The target is a DUF4168 domain-containing protein from Hymenobacter.

Target sequence: MTLKPLLLVAGLLAATAPSFAQTTPAAVAAATQTREMAERLKLNEAQYIRLLRVNRTRLDRQQEIELANKTNPARRSTLLAELQGQYEQECSRILSPSQLSQLQQDGSLPTGVANGNG

Starting antibody Fv, with heavy (HC) and light (LC) chains each numbered sequentially: VH: QVHLVQSGAEVKEPGSSVTVSCKASGGSFSKNAISWVRQAPGQGLEWMGGINLILDLITSAQRFQGRVTFTADESTTTVYMDLSSLRSDDTAVYYCARDFPSGERSYSGFLFGALGSWGQGTLVTVSS VL: EIVMTQSPATLSLSSGERATLSCRASRSVKKKLAWYQQKPGQAPRLLIYDASKLATGFSARFAGSGSGTEFTLTISSLQSEDSAIYYCQQSKFIASITFGQGTKVEIK

All structures and outcomes here come from prediction, and no binding has been measured.

The first template, meaning the best design so far, is the starting Fv, which has no reliable pose and so no contacts to name. With HC I54M in CDR-H2 and HC S106L in CDR-H3, is it predicted to become less sticky toward the target?

Result: No, about equally sticky, so the template stays. HC M54 rests on target I49, while HC L106 finds no steady partner.

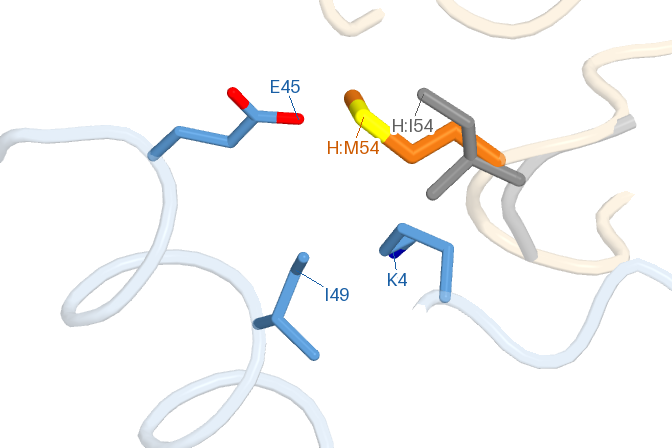
HC I54M near target K4, E45 and I49, with old side chains gray, new ones orange and target residues blue. Only one of the repeated predictions is pictured each time, with dashes for its possible hydrogen bonds; the text follows the consensus of the predictions, so the two can differ.

Do HC D56G in CDR-H2 and HC S106P, again at positions without defined contacts, make the predicted association less stable?

Result: No, stability is about the same, and the template is unchanged. The pose remains too uncertain to interpret.

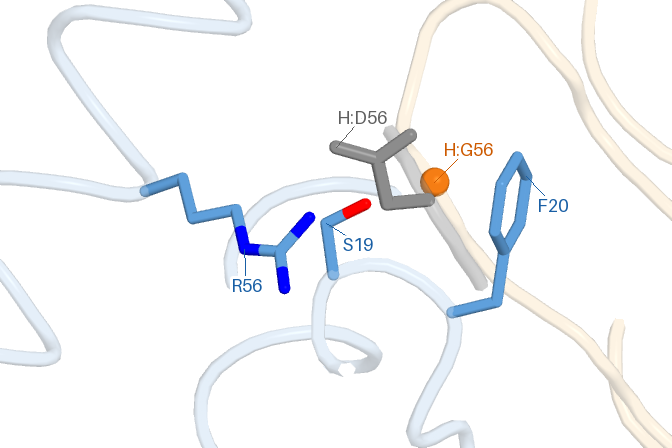
HC D56G near target S19, F20 and R56.

True or false: replacing two hydrophobic residues of the unplaced template, through HC I54K and HC F110P in CDR-H3, changes predicted binding very little.

Result: False; it deteriorates, and the swaps are dropped. No dependable pose emerges to explain why.

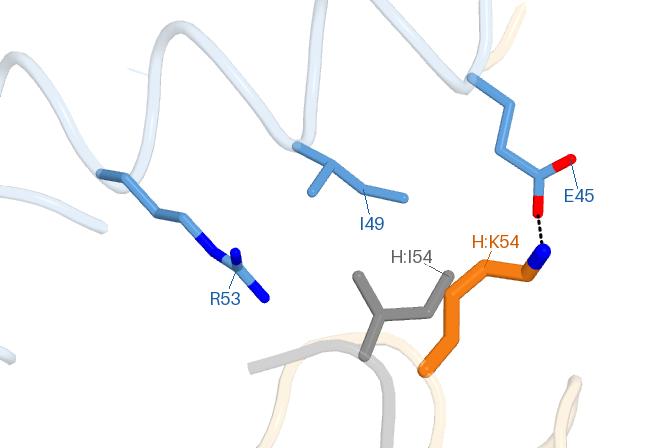
HC I54K near target E45, I49 and R53.

The next variant combines HC Y107W and HC S108K in CDR-H3 with LC K32Y in CDR-L1, all without known partners so far. Is it predicted to be less sticky?

Result: No, stickier, and it becomes the template. HC W107 lies against target L43, N44, E45 and Y48, HC K108 grazes A38 and E39, and LC Y32 packs on R35. The two broad rings plausibly anchor the Fv, though no swap is tested alone.

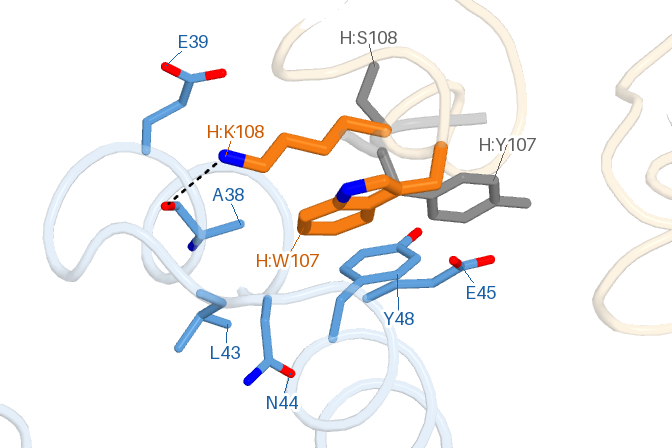
HC Y107W and S108K near target A38, E39, L43, N44, E45 and Y48.

In CDR-H2, HC L55 packs on target L52 and R53, while HC D56 touches F20 and forms a backbone hydrogen bond with A21. Do HC L55A and D56E make the modelled association less stable?

Result: No, more stable, and both swaps join the template. HC A55 makes a backbone hydrogen bond to target R56, and HC E56 keeps F20. The pose shifts: HC L57 and I58 give up contacts with target A21 and Q22, L57 reaches A27, and HC L111 meets R35 and Y48. A smaller residue at HC 55 may allow this reseating.

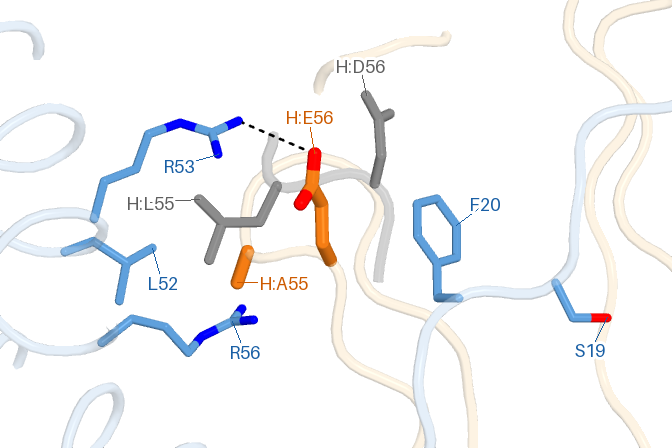
HC D56E and L55A near target S19, F20, L52, R53 and R56.

HC L111 in CDR-H3 leans on target R35 and Y48, and LC K92 in CDR-L3 has a backbone hydrogen bond to R35. True or false: HC L111V with LC K92D changes predicted binding very little.

Result: False; it deteriorates sharply, and the template stands. The pose is no longer reliable. Valine may be too short, or aspartate unwelcome near the target's acidic E36 and E39.

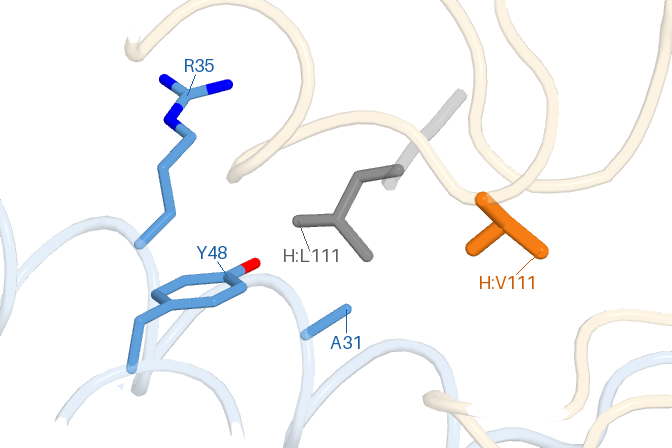
HC L111V near target A31, R35 and Y48.

HC W107 covers target N44, E45 and Y48. LC Y32 packs on target R35 and E39 and hydrogen bonds to E39. With HC W107F and LC Y32K, is the binder predicted to be less sticky?

Result: Yes, so neither swap is kept. In a shifted pose, HC F107 holds E45 and Y48 but misses N44. LC K32 forms a salt bridge with E39 yet sits near the positive R35, where repulsion may cancel the benefit.

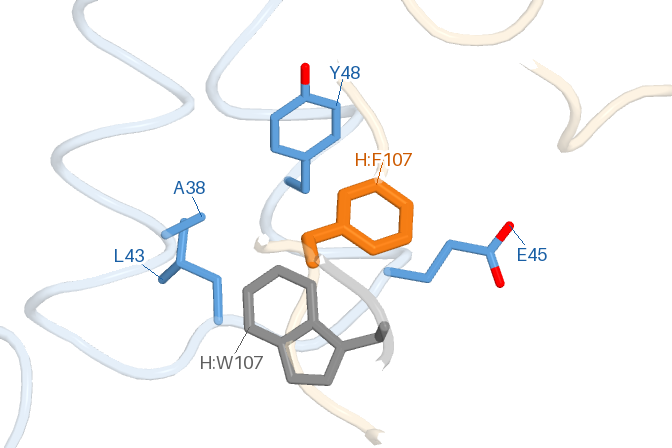
HC W107F near target A38, L43, E45 and Y48.

Starting from those same contacts, does HC W107Y with LC Y32K make the predicted association less stable?

Result: Yes, and the template is retained. HC Y107 packs only on target A38, and LC K32 again meets both E39 and R35. A single ring may cover too little, but both variants carry the lysine, so the cost cannot be pinned on HC 107.

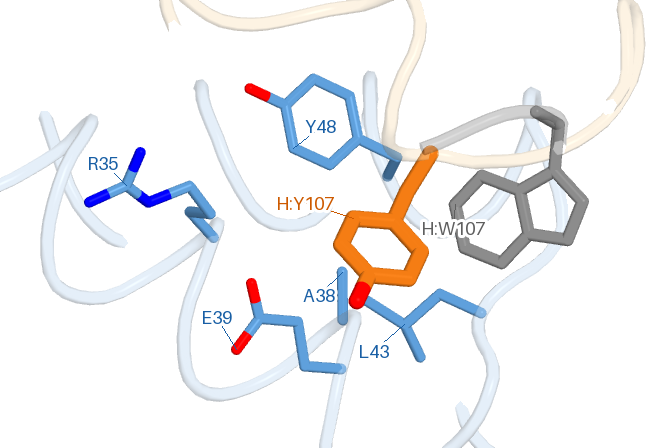
HC W107Y near target R35, A38, E39, L43 and Y48.

HC A55 bonds through its backbone to target R56, HC F110 rests on Y48, and LC Y32 spans R35 and E39. True or false: HC A55L, HC F110L and LC Y32F together change predicted binding very little.

Result: False; it deteriorates, and all three are discarded. HC L55 packs on target L52 and R56, HC L110 on Y48 and I49, and CDR-H2 regains A21. LC F32 keeps R35 but, lacking a hydroxyl, loses E39, and LC A95 leaves V28. The added packing may not repay these losses.

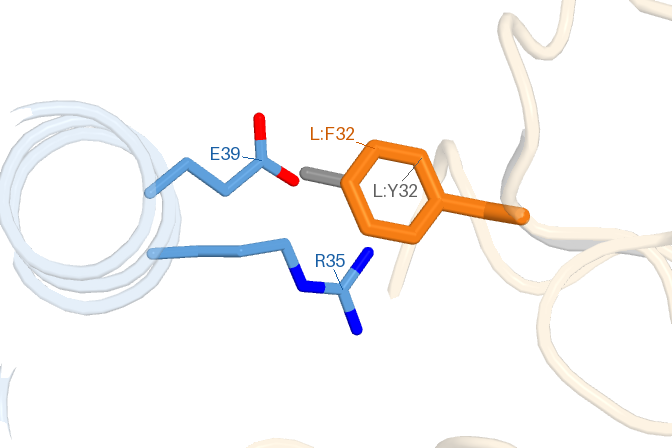
LC Y32F near target R35 and E39.

HC W107 sits on target N44, E45 and Y48, while in CDR-L3, LC K92 bonds to R35 and LC I94 touches V28. With HC W107A, LC K92Q and LC I94Q, is the binder predicted to be less sticky?

Result: Yes, far less, and the template stays. No trustworthy pose remains, probably because hydrophobic surface is removed from two parts of the interface at once.

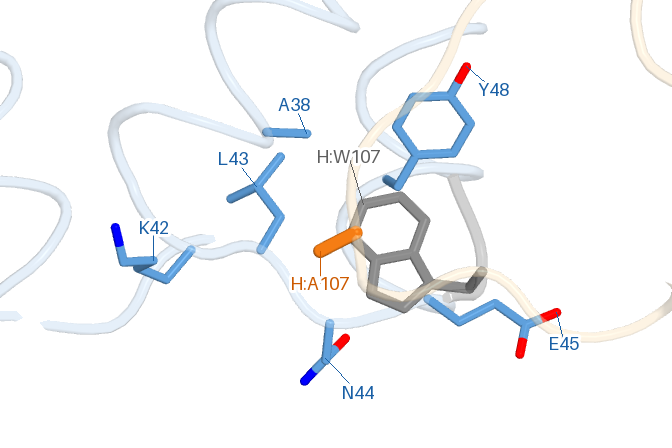
HC W107A near target A38, K42, L43, N44, E45 and Y48.

LC Y32 and the backbone of LC K92 both engage target R35, and Y32 also holds E39. Do LC Y32V and K92P make the modelled association less stable?

Result: Yes, much less stable, so they are dropped. The Fv has no settled placement. Valine offers neither ring nor hydroxyl, and proline may distort the backbone that meets R35.

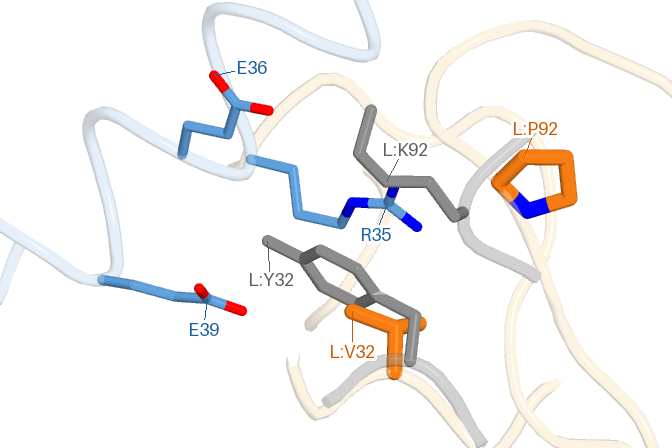
LC Y32V and K92P near target R35, E36 and E39.

HC E56 packs on target F20, and LC S91 in CDR-L3 makes a backbone hydrogen bond to R35. True or false: HC E56D with LC S91R changes predicted binding very little.

Result: False; it deteriorates, leaving the template in place. The pose moves, and HC D56 merely brushes target A21 and R56, while LC R91 preserves the backbone bond. Aspartate's shorter reach may matter, as may the bulk and charge of arginine near R35.

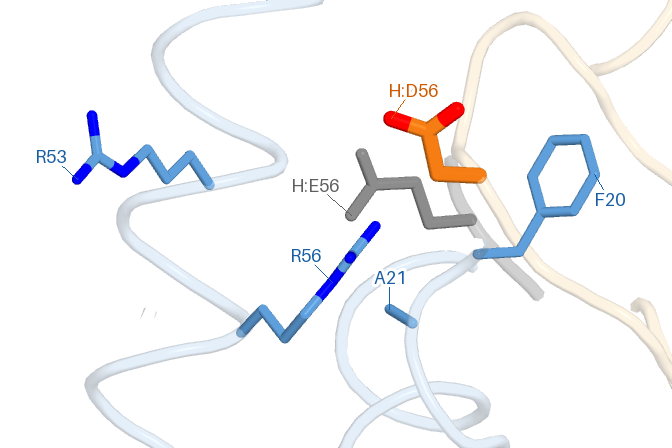
HC E56D near target F20, A21, R53 and R56.

LC I94 and A95 both rest on target V28. With LC I94E and A95G, is the binder predicted to be less sticky?

Result: Yes, far less, and neither is carried forward. The pose becomes uncertain. A charge and a glycine are probably poor cover for a nonpolar valine.

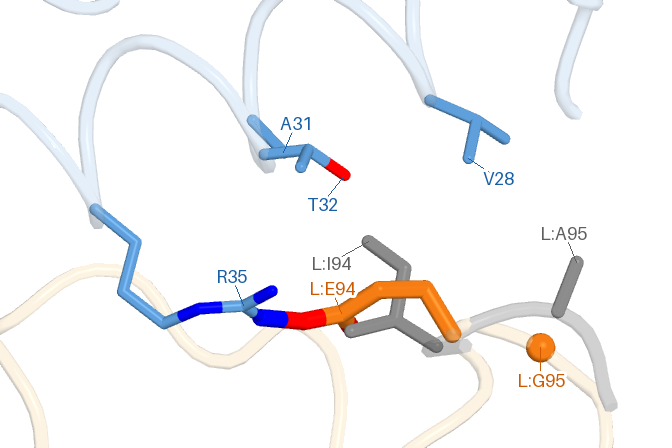
LC I94E and A95G near target V28, A31, T32 and R35.

HC I54 lightly touches target I49 and L52, beside the backbone bond from HC A55 to R56. Do HC I54D and A55K make the predicted association less stable?

Result: Yes, by a wide margin, and the template holds. No firm pose is found. Aspartate would face a hydrophobic patch and lysine a like charge, so either could be responsible.

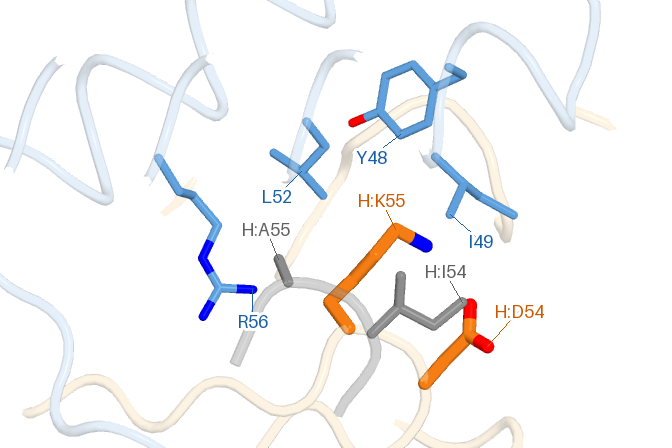
HC A55K and I54D near target Y48, I49, L52 and R56.

HC I58 in CDR-H2 packs on target F20 and bonds through its backbone to T23, while LC I97 in CDR-L3 has no lasting contact. True or false: HC I58L with LC I97L changes predicted binding very little.

Result: True, so the template stays. HC L58 keeps both contacts and adds a backbone bond with T23, and LC L97 remains unengaged. Both sites seem to tolerate a similar aliphatic side chain.

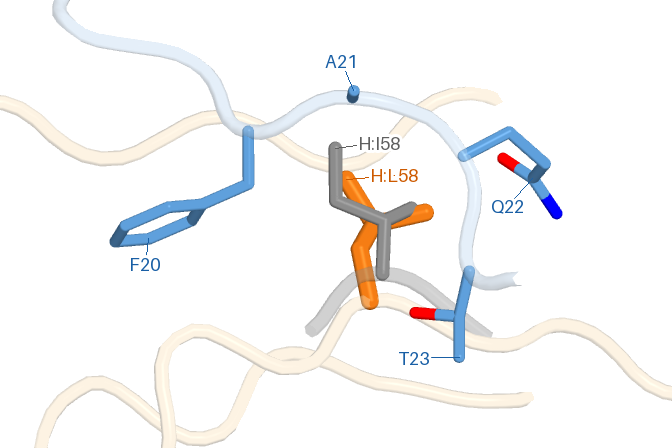
HC I58L near target F20, A21, Q22 and T23.

In CDR-L1, LC K30 forms a salt bridge with target E36, and LC Y32 holds R35 and E39. With LC K30G and Y32H, is the binder predicted to be less sticky?

Result: Yes, and both swaps are set aside. LC G30 loses the salt bridge, LC H32 only skims R35, E36 and E39, and LC A95 slips off V28. Histidine probably lacks tyrosine's reach.

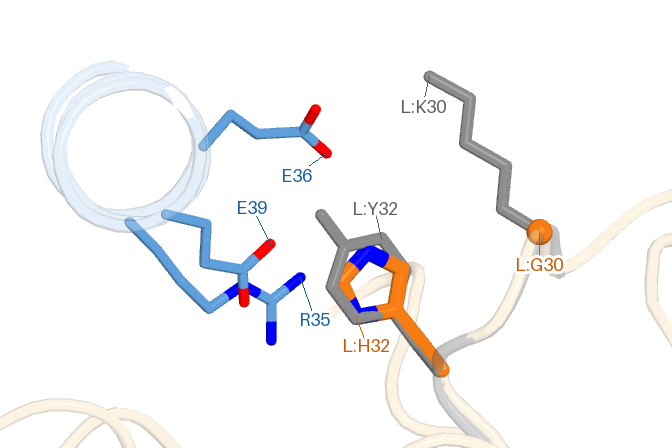
LC Y32H and K30G near target R35, E36 and E39.

Neither HC N52 in CDR-H2 nor HC S106 in CDR-H3 contacts the target steadily. Do HC N52S and S106P make the modelled association less stable?

Result: No, far more stable, and this variant becomes the template. HC S52 still has no steady partner, and HC P106 just grazes target E45. The pose shifts, with HC W107 trading N44 and E45 for E39, and HC E56 leaving F20. Direct contacts do not explain the gain, which may come from loop shape. HC S106P brought no gain alongside D56G in the starting Fv, so context may matter.

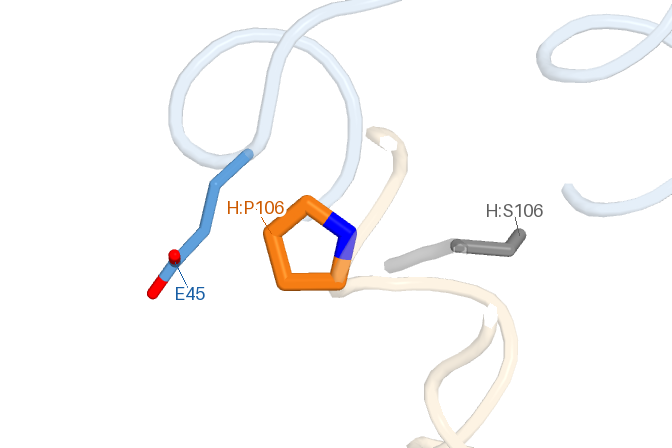
HC S106P near target E45.

This last variant is the best overall, carrying HC N52S, L55A, D56E, S106P, Y107W and S108K, and LC K32Y. It is predicted to bind far better than the start, with moderate confidence in the interface.

Final sequence: VH: QVHLVQSGAEVKEPGSSVTVSCKASGGSFSKNAISWVRQAPGQGLEWMGGISLIAELITSAQRFQGRVTFTADESTTTVYMDLSSLRSDDTAVYYCARDFPSGERPWKGFLFGALGSWGQGTLVTVSS VL: EIVMTQSPATLSLSSGERATLSCRASRSVKKYLAWYQQKPGQAPRLLIYDASKLATGFSARFAGSGSGTEFTLTISSLQSEDSAIYYCQQSKFIASITFGQGTKVEIK

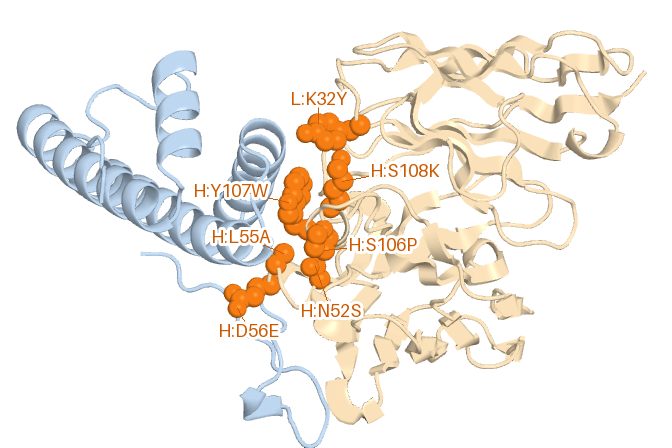
The final complex, with the target pale blue, the binder pale orange and side chains that differ from the start as orange spheres.

What do the predictions favor against this target? The swaps come in groups, so each preference is an inference.

They favor a large aromatic at HC 107, where tryptophan packs on target A38, E39 and Y48 and hydrogen bonds to the L43 backbone. Tyrosine suits LC 32, covering target R35 while bonding to E39. The backbones of LC S91 and K92 also hold R35.

Nonpolar side chains are preferred at HC F110 against target E45, Y48 and I49, HC L111 against A31 and R35, HC I54 against I49, HC L57 against T23 and A27, HC I58 against F20, and LC I94 and A95 against V28. A small HC A55 and an acidic HC E56 suit target R56, and HC K31 pairs with E45. Serine at HC 52 and proline at HC 106 are favored together.

The predictions argue against charges at HC 54 or LC 94, positive charge beside target R35 or R56 at LC 32, LC 91 or HC 55, smaller residues at HC 107, 110 or 111, and replacing LC Y32 or K92.